The target is a LysM domain/BON superfamily protein from Rhodococcus.

Target sequence: MVAGETLSELARRWYGEAQLHPIISFPNRIADPDHVEVGRVLIRPGLNFRHTVVAGDTLRALAQHHYGNAEMFPIVAAADHIADPNKITVGQVLFFPDLTDF

Starting binder: SMKFEKLLAEHEKKFDELIEESKKKAKSSKELLELSFDSQMNYVEKFKKENADDKESVKFVQALFFIIMKDLVEALEEEEKNQ

Here is the predicted structure of the unmutated complex.
């Protein structure tokens, strides 16, 4: 958190959407999104990793690598709006939601 | 069995229901987001308490909540562009 930055501005940087600031404030127990201390460490929900599909990739293998559990592949399919988890394309960019516990 | 596929289906449906309930109360897009976030977070907090010994399921449902809210914000922003 930098000086003078609101949670709305931070949400815009992290998620591209200033209106998503409650996603930051709620898990971090921030009652006033305009009065957050400079230098406070914040949990960043739901964002961290992008992967460009290469030959041989499967959602299960990628979930195993990223989360340590291949069976979690449905969260990747949900995040990337993939109707058929067995049909990913070389060059497709996948977003892997962060499974941060809060 | 397919634990996480079942978690996805069950909780996605519940989150969608909470959004629809919020639409009945909300007077603006901003209020819709606030009501939806509050109701879904309360649901997630209840799930965490009831399933505290299953950390993977808790993490999964929390991530799903954020995906659902992100999609809602994006849908509302798209609607504003078309007005």
């Amino acid at each position: 958190m930098v000086a003078g930055e609101t949670l709305s501005e931070l949400a815009r940087r992290w998620y591209g959407e200033a209106q998503l600031h409650p996603i930051i404030s709620f898990p971090n127990r921030i009652a006033d999104p305009d009065h957050v201390e400079v230098g406070r460490v914040l949990i960043r929900p739901g964002l961290n990793f992008r992967h460009t599909v290469v030959a041989g990739d499967t959602l299960r293998a990628l979930a195993q690598h990223h989360y340590g559990n291949a069976e979690m592949f449905p969260i990747v399919a949900a995040a990337d709006h993939i109707a058929d988890p067995n049909k990913i394309t070389v060059g497709q960019v996948l977003f892997f939601p962060d499974l941060t516990d809060f | 069995s397919m634990k996480f596929e079942k978690l996805l289906a069950e909780h996605e449906k519940k989150f969608d229901e909470l959004i629809e309930e919020s639409k009945k109360k909300a007077k603006s897009s901003k209020e819709l987001l606030e009501l939806s976030f509050d109701s879904q977070m309360n649901y997630v907090e209840k799930f965490k308490k009831e399933n505290a010994d299953d950390k993977e399921s808790v993490k999964f449902v929390q991530a799903l909540f954020f995906i659902i809210m992100k999609d809602l914000v994006e849908a509302l922003e798209e609607e504003e562009k078309n007005q």

All structures and effects of edits described here are computed predictions, not measurements.

## Design 1

Q: In the starting binder's third helix, V58 grazes target D101, A63 rests on target I75, and V73 meets target L20. What do V58S, A63P and V73L do?

A: The predicted effect is strongly negative, so the starting binder remains the current lead. No reliable bound arrangement emerges. Proline may distort the helix where it lies against the target.

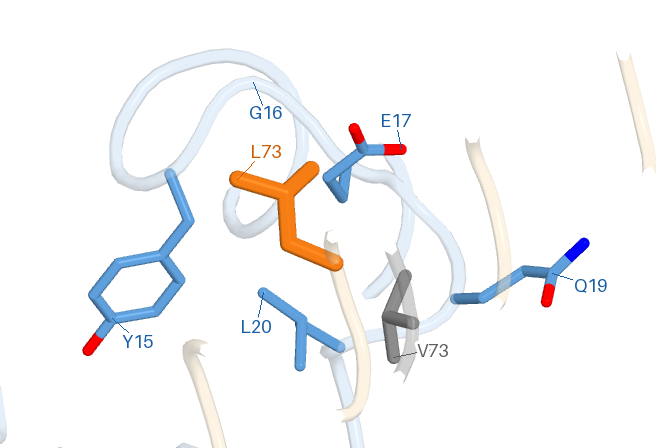
V73L overlaid on the earlier pose near target Q19 and L20, with the old side chain gray, the new one orange and target residues blue. Only one of the repeated predictions is pictured each time, with dashes for its possible hydrogen bonds; the description keeps to bonds found in a majority of the models.

## Design 2

Q: Binder E5 lies against target F73 and P74, M41 touches target F102, and D71 hydrogen-bonds to target H81. How do E5R, M41L and D71E fare?

A: Their predicted effect is negative. The binder's placement is too uncertain for contacts to explain why.

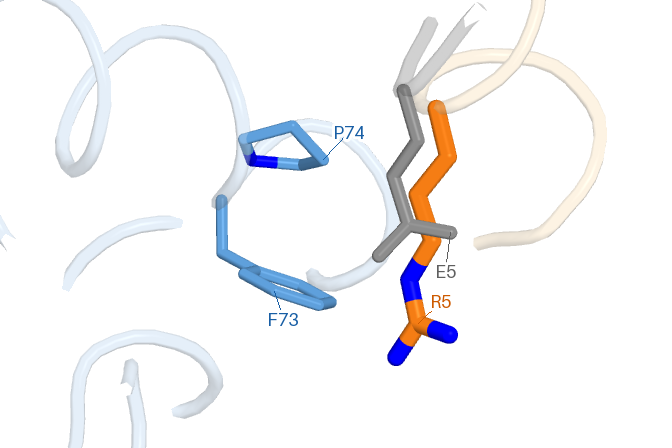
E5R beside target F73 and P74.

## Design 3

Q: Binder E56 hydrogen-bonds to target N69 and touches M72, F66 covers target P27, P45 and F102, and E80 skims target Q19. What follows from E56K, F66N and E80Y?

A: The predicted effect is negative, with no dependable pose. Small, polar asparagine may be a poor match for that nonpolar patch.

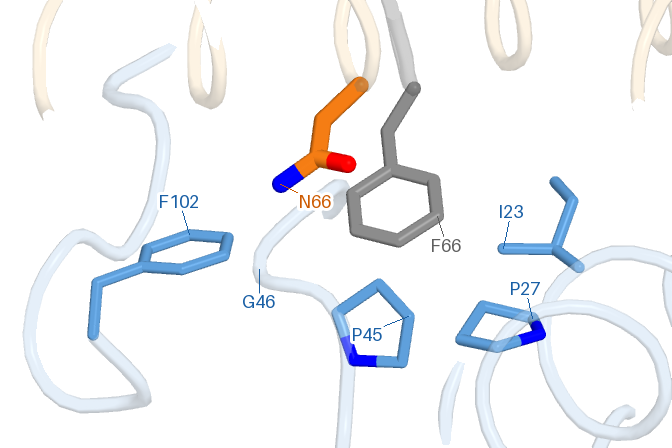
F66N among target I23, P27, P45 and F102.

## Design 4

Q: Binder D38 has no steady partner, while E56 meets target N69 and M72, and F66 meets target P27, P45 and F102. What about D38P, E56D and F66L?

A: The predicted effect is strongly positive, and all three edits enter the current lead. P38 also lacks a steady partner, D56 keeps target M72 but loses the hydrogen bond, and L66 settles on target I23. Binder V73 gains target Q19. A smaller, still hydrophobic residue at 66 may seat the helix better, though no edit can be credited alone.

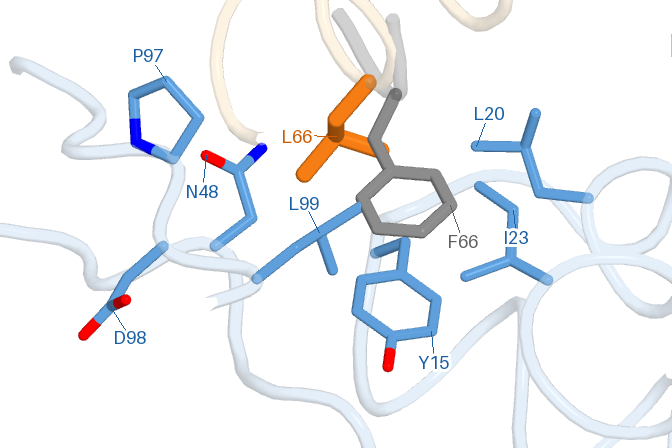
F66L near target L20, I23 and P97.

## Design 5

Q: Binder Q40 makes no lasting contact, L66 touches target I23, and V73 touches target Q19 and L20. What happens with Q40M, L66I and V73L?

A: This design becomes the current lead, with a positive predicted effect. M40 has no steady partner, I66 reaches target I23, P45, L47 and F102, and L73 lies on target L20 and P22. Binder M69 gains target F26, and E77 no longer sits near the like-charged target E17. Broader hydrophobic packing and less repulsion may both contribute.

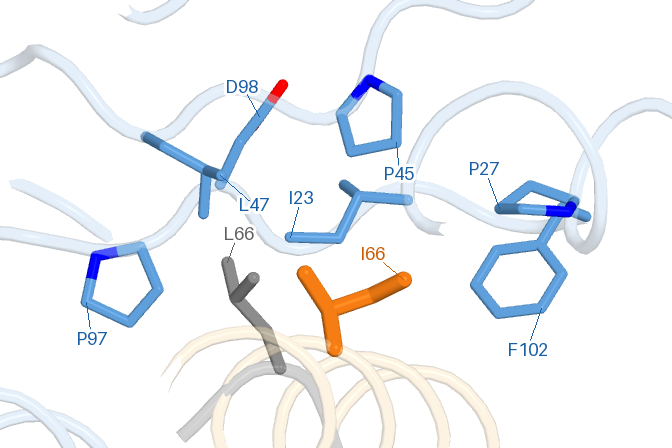
L66I among target I23, P45, L47 and F102.

## Design 6

Q: Binder F4 rests on target E71, M72 and P74, and E74 touches target E17 despite their shared charge. What do F4L and E74D bring?

A: A negative predicted effect. L4 keeps the same partners, and D74 hydrogen-bonds to target Q19 while staying near E17. Binder K59 loses target D101, and I66 loses target L47. Leucine may cover its patch less fully than the ring does.

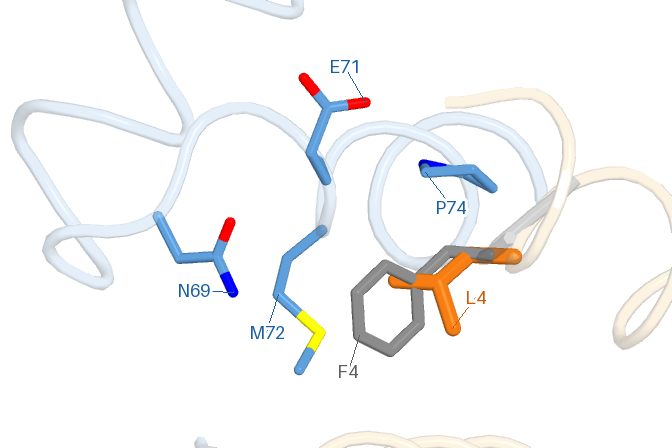
F4L beside target E71, M72 and P74.

## Design 7

Q: Binder F4 meets target E71, M72 and P74, L8 meets target P74 and A78, and M41 meets target F26 and F102. How do F4L, L8N and M41R turn out?

A: The predicted effect is strongly negative, and the binder cannot be placed reliably. Polar and charged groups probably suit these nonpolar surfaces poorly.

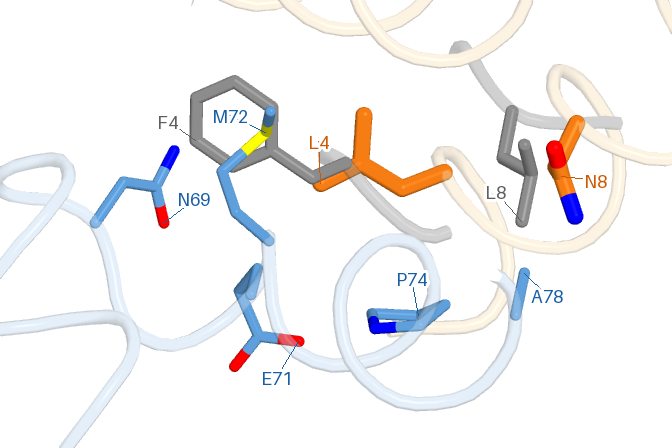
F4L and L8N near target M72, P74 and A78.

## Design 8

Q: Binder E5 touches target F73 and P74, E12 grazes target A78, and F65 contacts target F26 and F102. What comes of E5I, E12I and F65I?

A: Together they have a strongly negative predicted effect. I5 keeps only target F73, I12 has no steady partner, and I65 hardly reaches target F102. Lost aromatic packing may outweigh new contacts by binder L64 and I67.

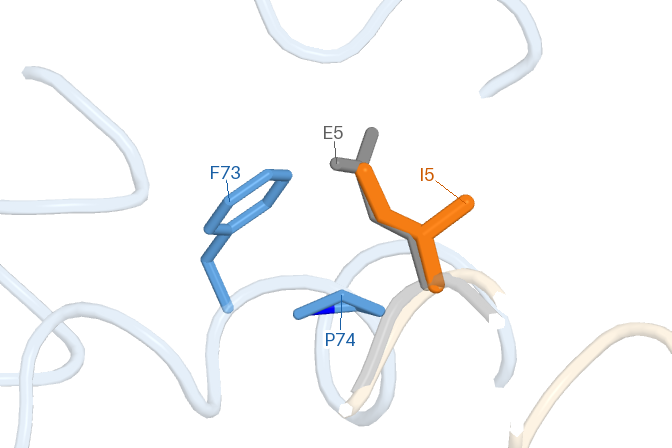
E5I beside target F73 and P74.

## Design 9

Q: Binder S1 touches target E71, E5 touches target F73 and P74, and M69 spans target P22, I23 and F26. What about S1G, E5Q and M69L?

A: Here the predicted effect is strongly negative. The G1 backbone hydrogen-bonds to target E71, but Q5 retains only target P74 and L69 only target I23. Methionine's flexible reach may be needed to span this patch.

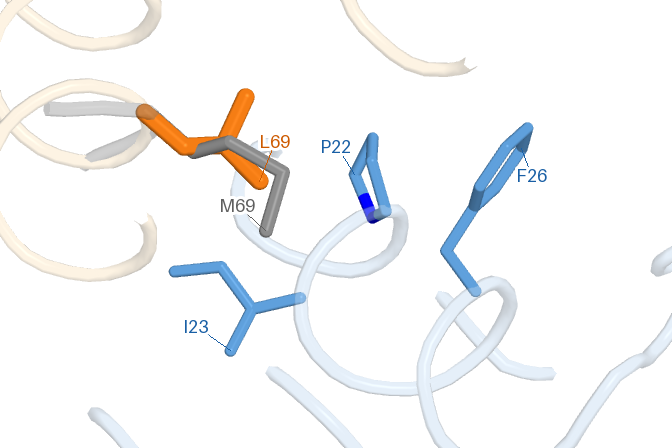
M69L near target P22, I23 and F26.

## Design 10

Q: Binder E12 skims target A78, F37 covers target P22 and F26, and L73 meets target L20 and P22. What do E12M, F37V and L73V do?

A: Their predicted effect is strongly negative. M12 finds no steady partner, V37 keeps target F26, and V73 touches target Q19 and L20. Both valines lose target P22, probably because they are too short.

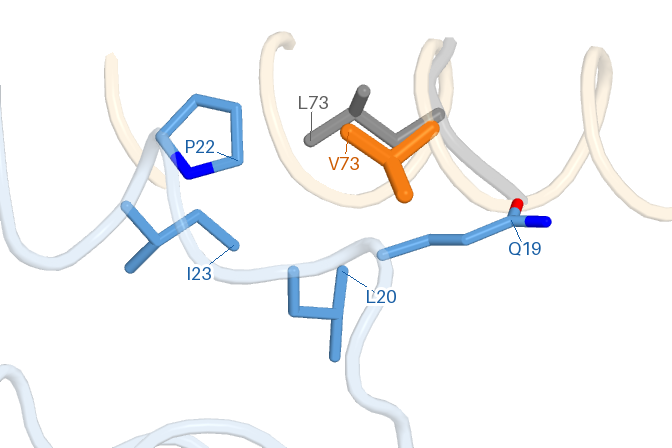
L73V near target Q19, L20 and P22.

## Design 11

Q: Binder D56 touches target M72, K70 lies along target L20 and I23, and D71 hydrogen-bonds to target H81. How do D56E, K70H and D71E fare?

A: The predicted effect is negative, and large. E56 gains a hydrogen bond to target N69 and H70 adds target L47, while E71 touches target H81 without hydrogen bonding. That lost bond or the removal of lysine's charge may outweigh the gains.

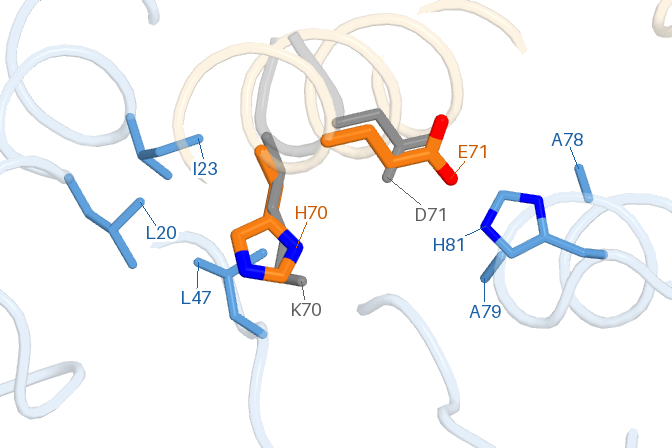
K70H and D71E near target L20, I23, L47 and H81.

## Design 12

Q: In the current lead, P38 touches target F26, M41 touches target F26 and F102, and F60 sits on target P74 and I75. What follows from P38M, M41Y and F60W?

A: A strongly negative predicted effect, with no trustworthy pose. All three side chains grow, so crowding is plausible.

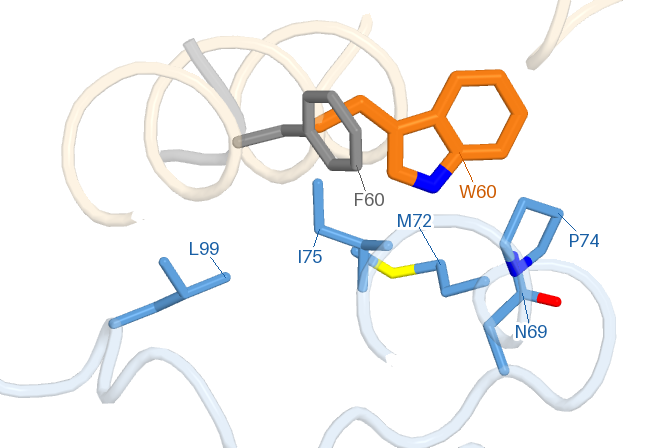
F60W near target M72, P74 and I75.

## Design 13

Q: Binder E45 forms a salt bridge with target R29, and D56 touches target M72. What happens with E45P and D56Y?

A: The pair's predicted effect is strongly negative. P45 touches target F102, while Y56 contacts target G68, N69 and M72 and hydrogen-bonds to the G68 backbone. The bridge to target R29 disappears, as does one between binder K48 and target D101. The added packing probably cannot replace those charge pairs.

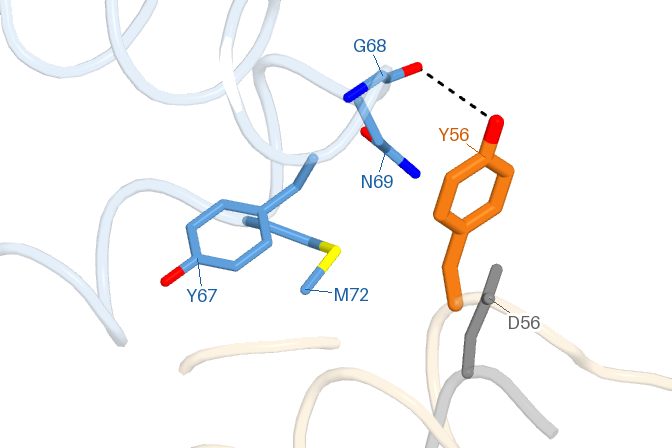
D56Y beside target G68, N69 and M72.

## Design 14

Q: Binder F37 covers target P22 and F26, V58 grazes target D101, and A63 rests on target I75. What do F37V, V58N and A63D bring?

A: The predicted effect is strongly negative, and the pose is uncertain. As with proline earlier, replacing A63 may spoil a close nonpolar fit, this time by burying a charge.

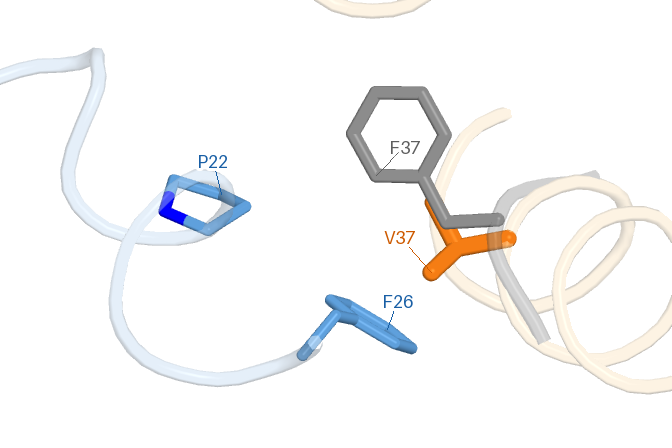
F37V overlaid on the earlier pose near target P22 and F26.

## Design 15

Q: Binder E45 pairs with target R29, and D56 touches target M72. What if the acids swap, through E45D and D56E?

A: The predicted effect is positive, and both edits join the current lead. D45 keeps the salt bridge, E56 keeps target M72 and adds a hydrogen bond to N69, and binder K70 gains target F95. The longer acid at 56 may help, although it does not rescue design 11.

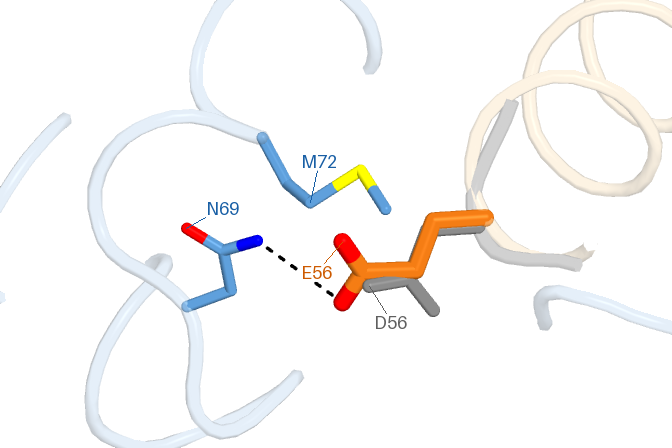
D56E beside target N69 and M72.

## Design 16

Q: Binder F4 covers target E71, M72 and P74, L64 skims target I75 and A78, and E77 touches target Q19. How do F4K, L64T and E77S turn out?

A: They have a negative predicted effect. K4 and S77 keep the same partners, and T64 grazes only target I75. Binder F60 gains target M72, but K59 loses target D101. Like leucine, lysine may be a poor substitute for the ring at 4.

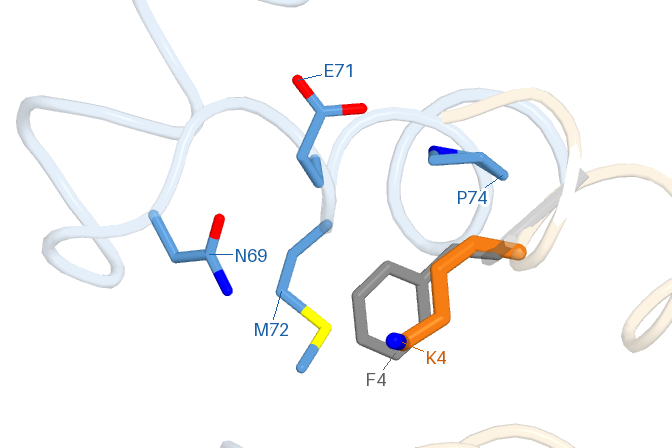
F4K near target E71, M72 and P74.

## Design 17

Q: Binder L8 lies on target P74 and A78, and D71 hydrogen-bonds to target H81. What about L8F and D71E?

A: For this pair, the predicted effect is negative. E71 keeps the hydrogen bond and binder K70 gains target L47, but F8 loses target P74. The rigid ring may fit here less well than leucine.

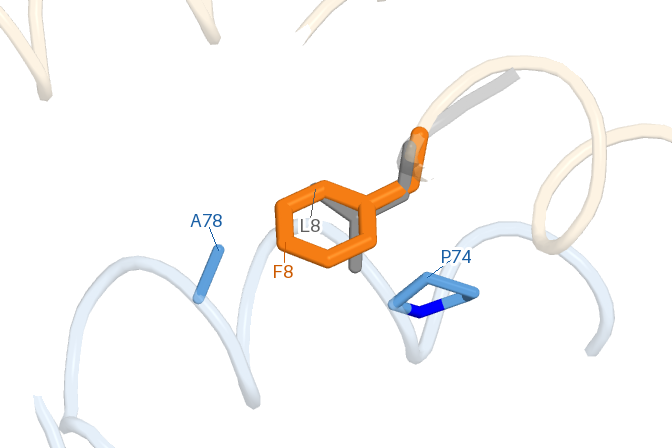
L8F beside target P74 and A78.

## Design 18

Q: Binder M41 touches target F26 and F102, D45 pairs with target R29, and E77 meets target Q19. What comes of M41L, D45K and E77K?

A: The predicted effect is negative. K77 gains a salt bridge to target E17, but L41 loses target F102 and K45 puts a positive charge against target R29. Repulsion and lost packing probably outweigh the new bridge.

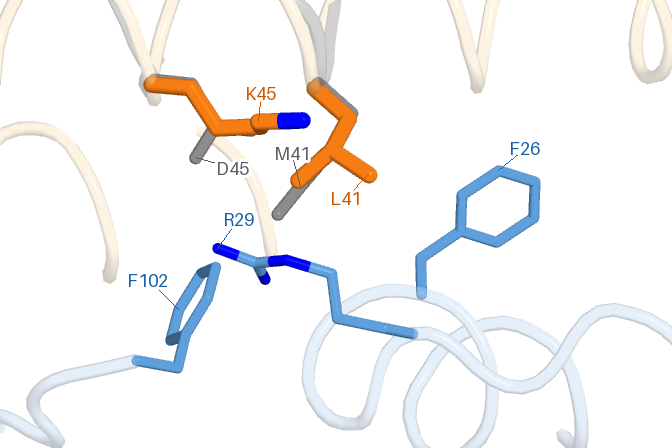
M41L and D45K near target F26, R29 and F102.

## Design 19

Q: Binder D45 pairs with target R29, F65 touches target F102, and D71 hydrogen-bonds to target H81. What do D45Q, F65I and D71N do?

A: Their predicted effect is strongly negative. Q45 hydrogen-bonds to target R29 and the F102 backbone, while I65 and N71 only graze the old partners. Binder M69 loses target P22 and I23. Losing both acids and the ring may loosen several parts of the interface at once.

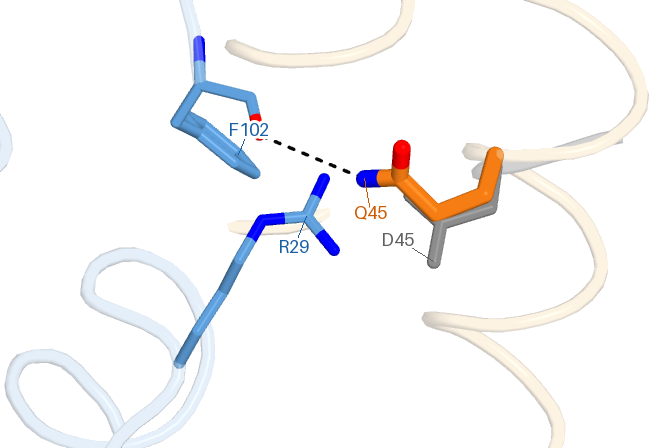
D45Q beside target R29 and F102.

## What the predictions favor

The best binder overall is design 15: SMKFEKLLAEHEKKFDELIEESKKKAKSSKELLELSFPSMMNYVDKFKKENADDKESVKFVQALFIIIMKDLLEALEEEEKNQ

It carries D38P, Q40M, E45D, F66I and V73L, whose combined predicted effect relative to the start is strongly positive.

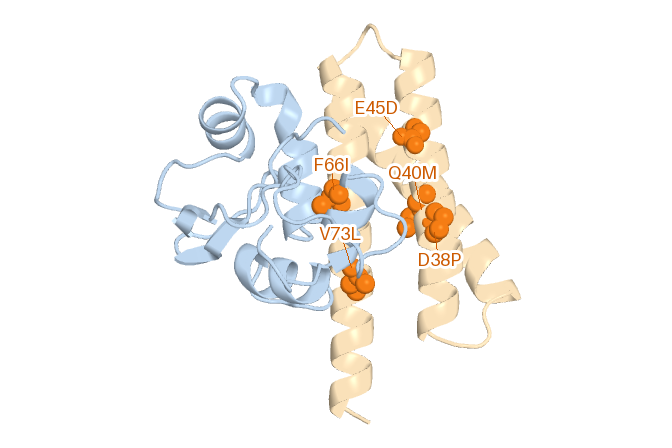
The final complex, with the target pale blue, the binder pale orange and side chains that differ from the start as orange spheres.

Every design combines edits, so preferences at single positions are inferences. The predictions favor broad, closely fitted hydrophobic contact. Binder F4, L8, F60, the small A63 and I67 cover the target surface around P74 and I75. Binder F37, P38, M41, F65, I66, M69 and L73 cover the region around target P22, I23, F26 and F102. Rings appear to suit binder positions 4, 37 and 65, flexible methionine 41 and 69, and branched aliphatic side chains 8, 66 and 73.

Around this core, the predictions favor an acid at binder 45 facing target R29, lysine at 48 facing target D101, glutamate at 56 reaching target N69, and aspartate at 71 meeting target H81. They also favor keeping binder E5 against target F73. They disfavor designs that put polar groups on the hydrophobic patches, shrink the contacting rings at 4, 37 or 65, place proline or a charge at 63, or give up the salt bridge to target R29.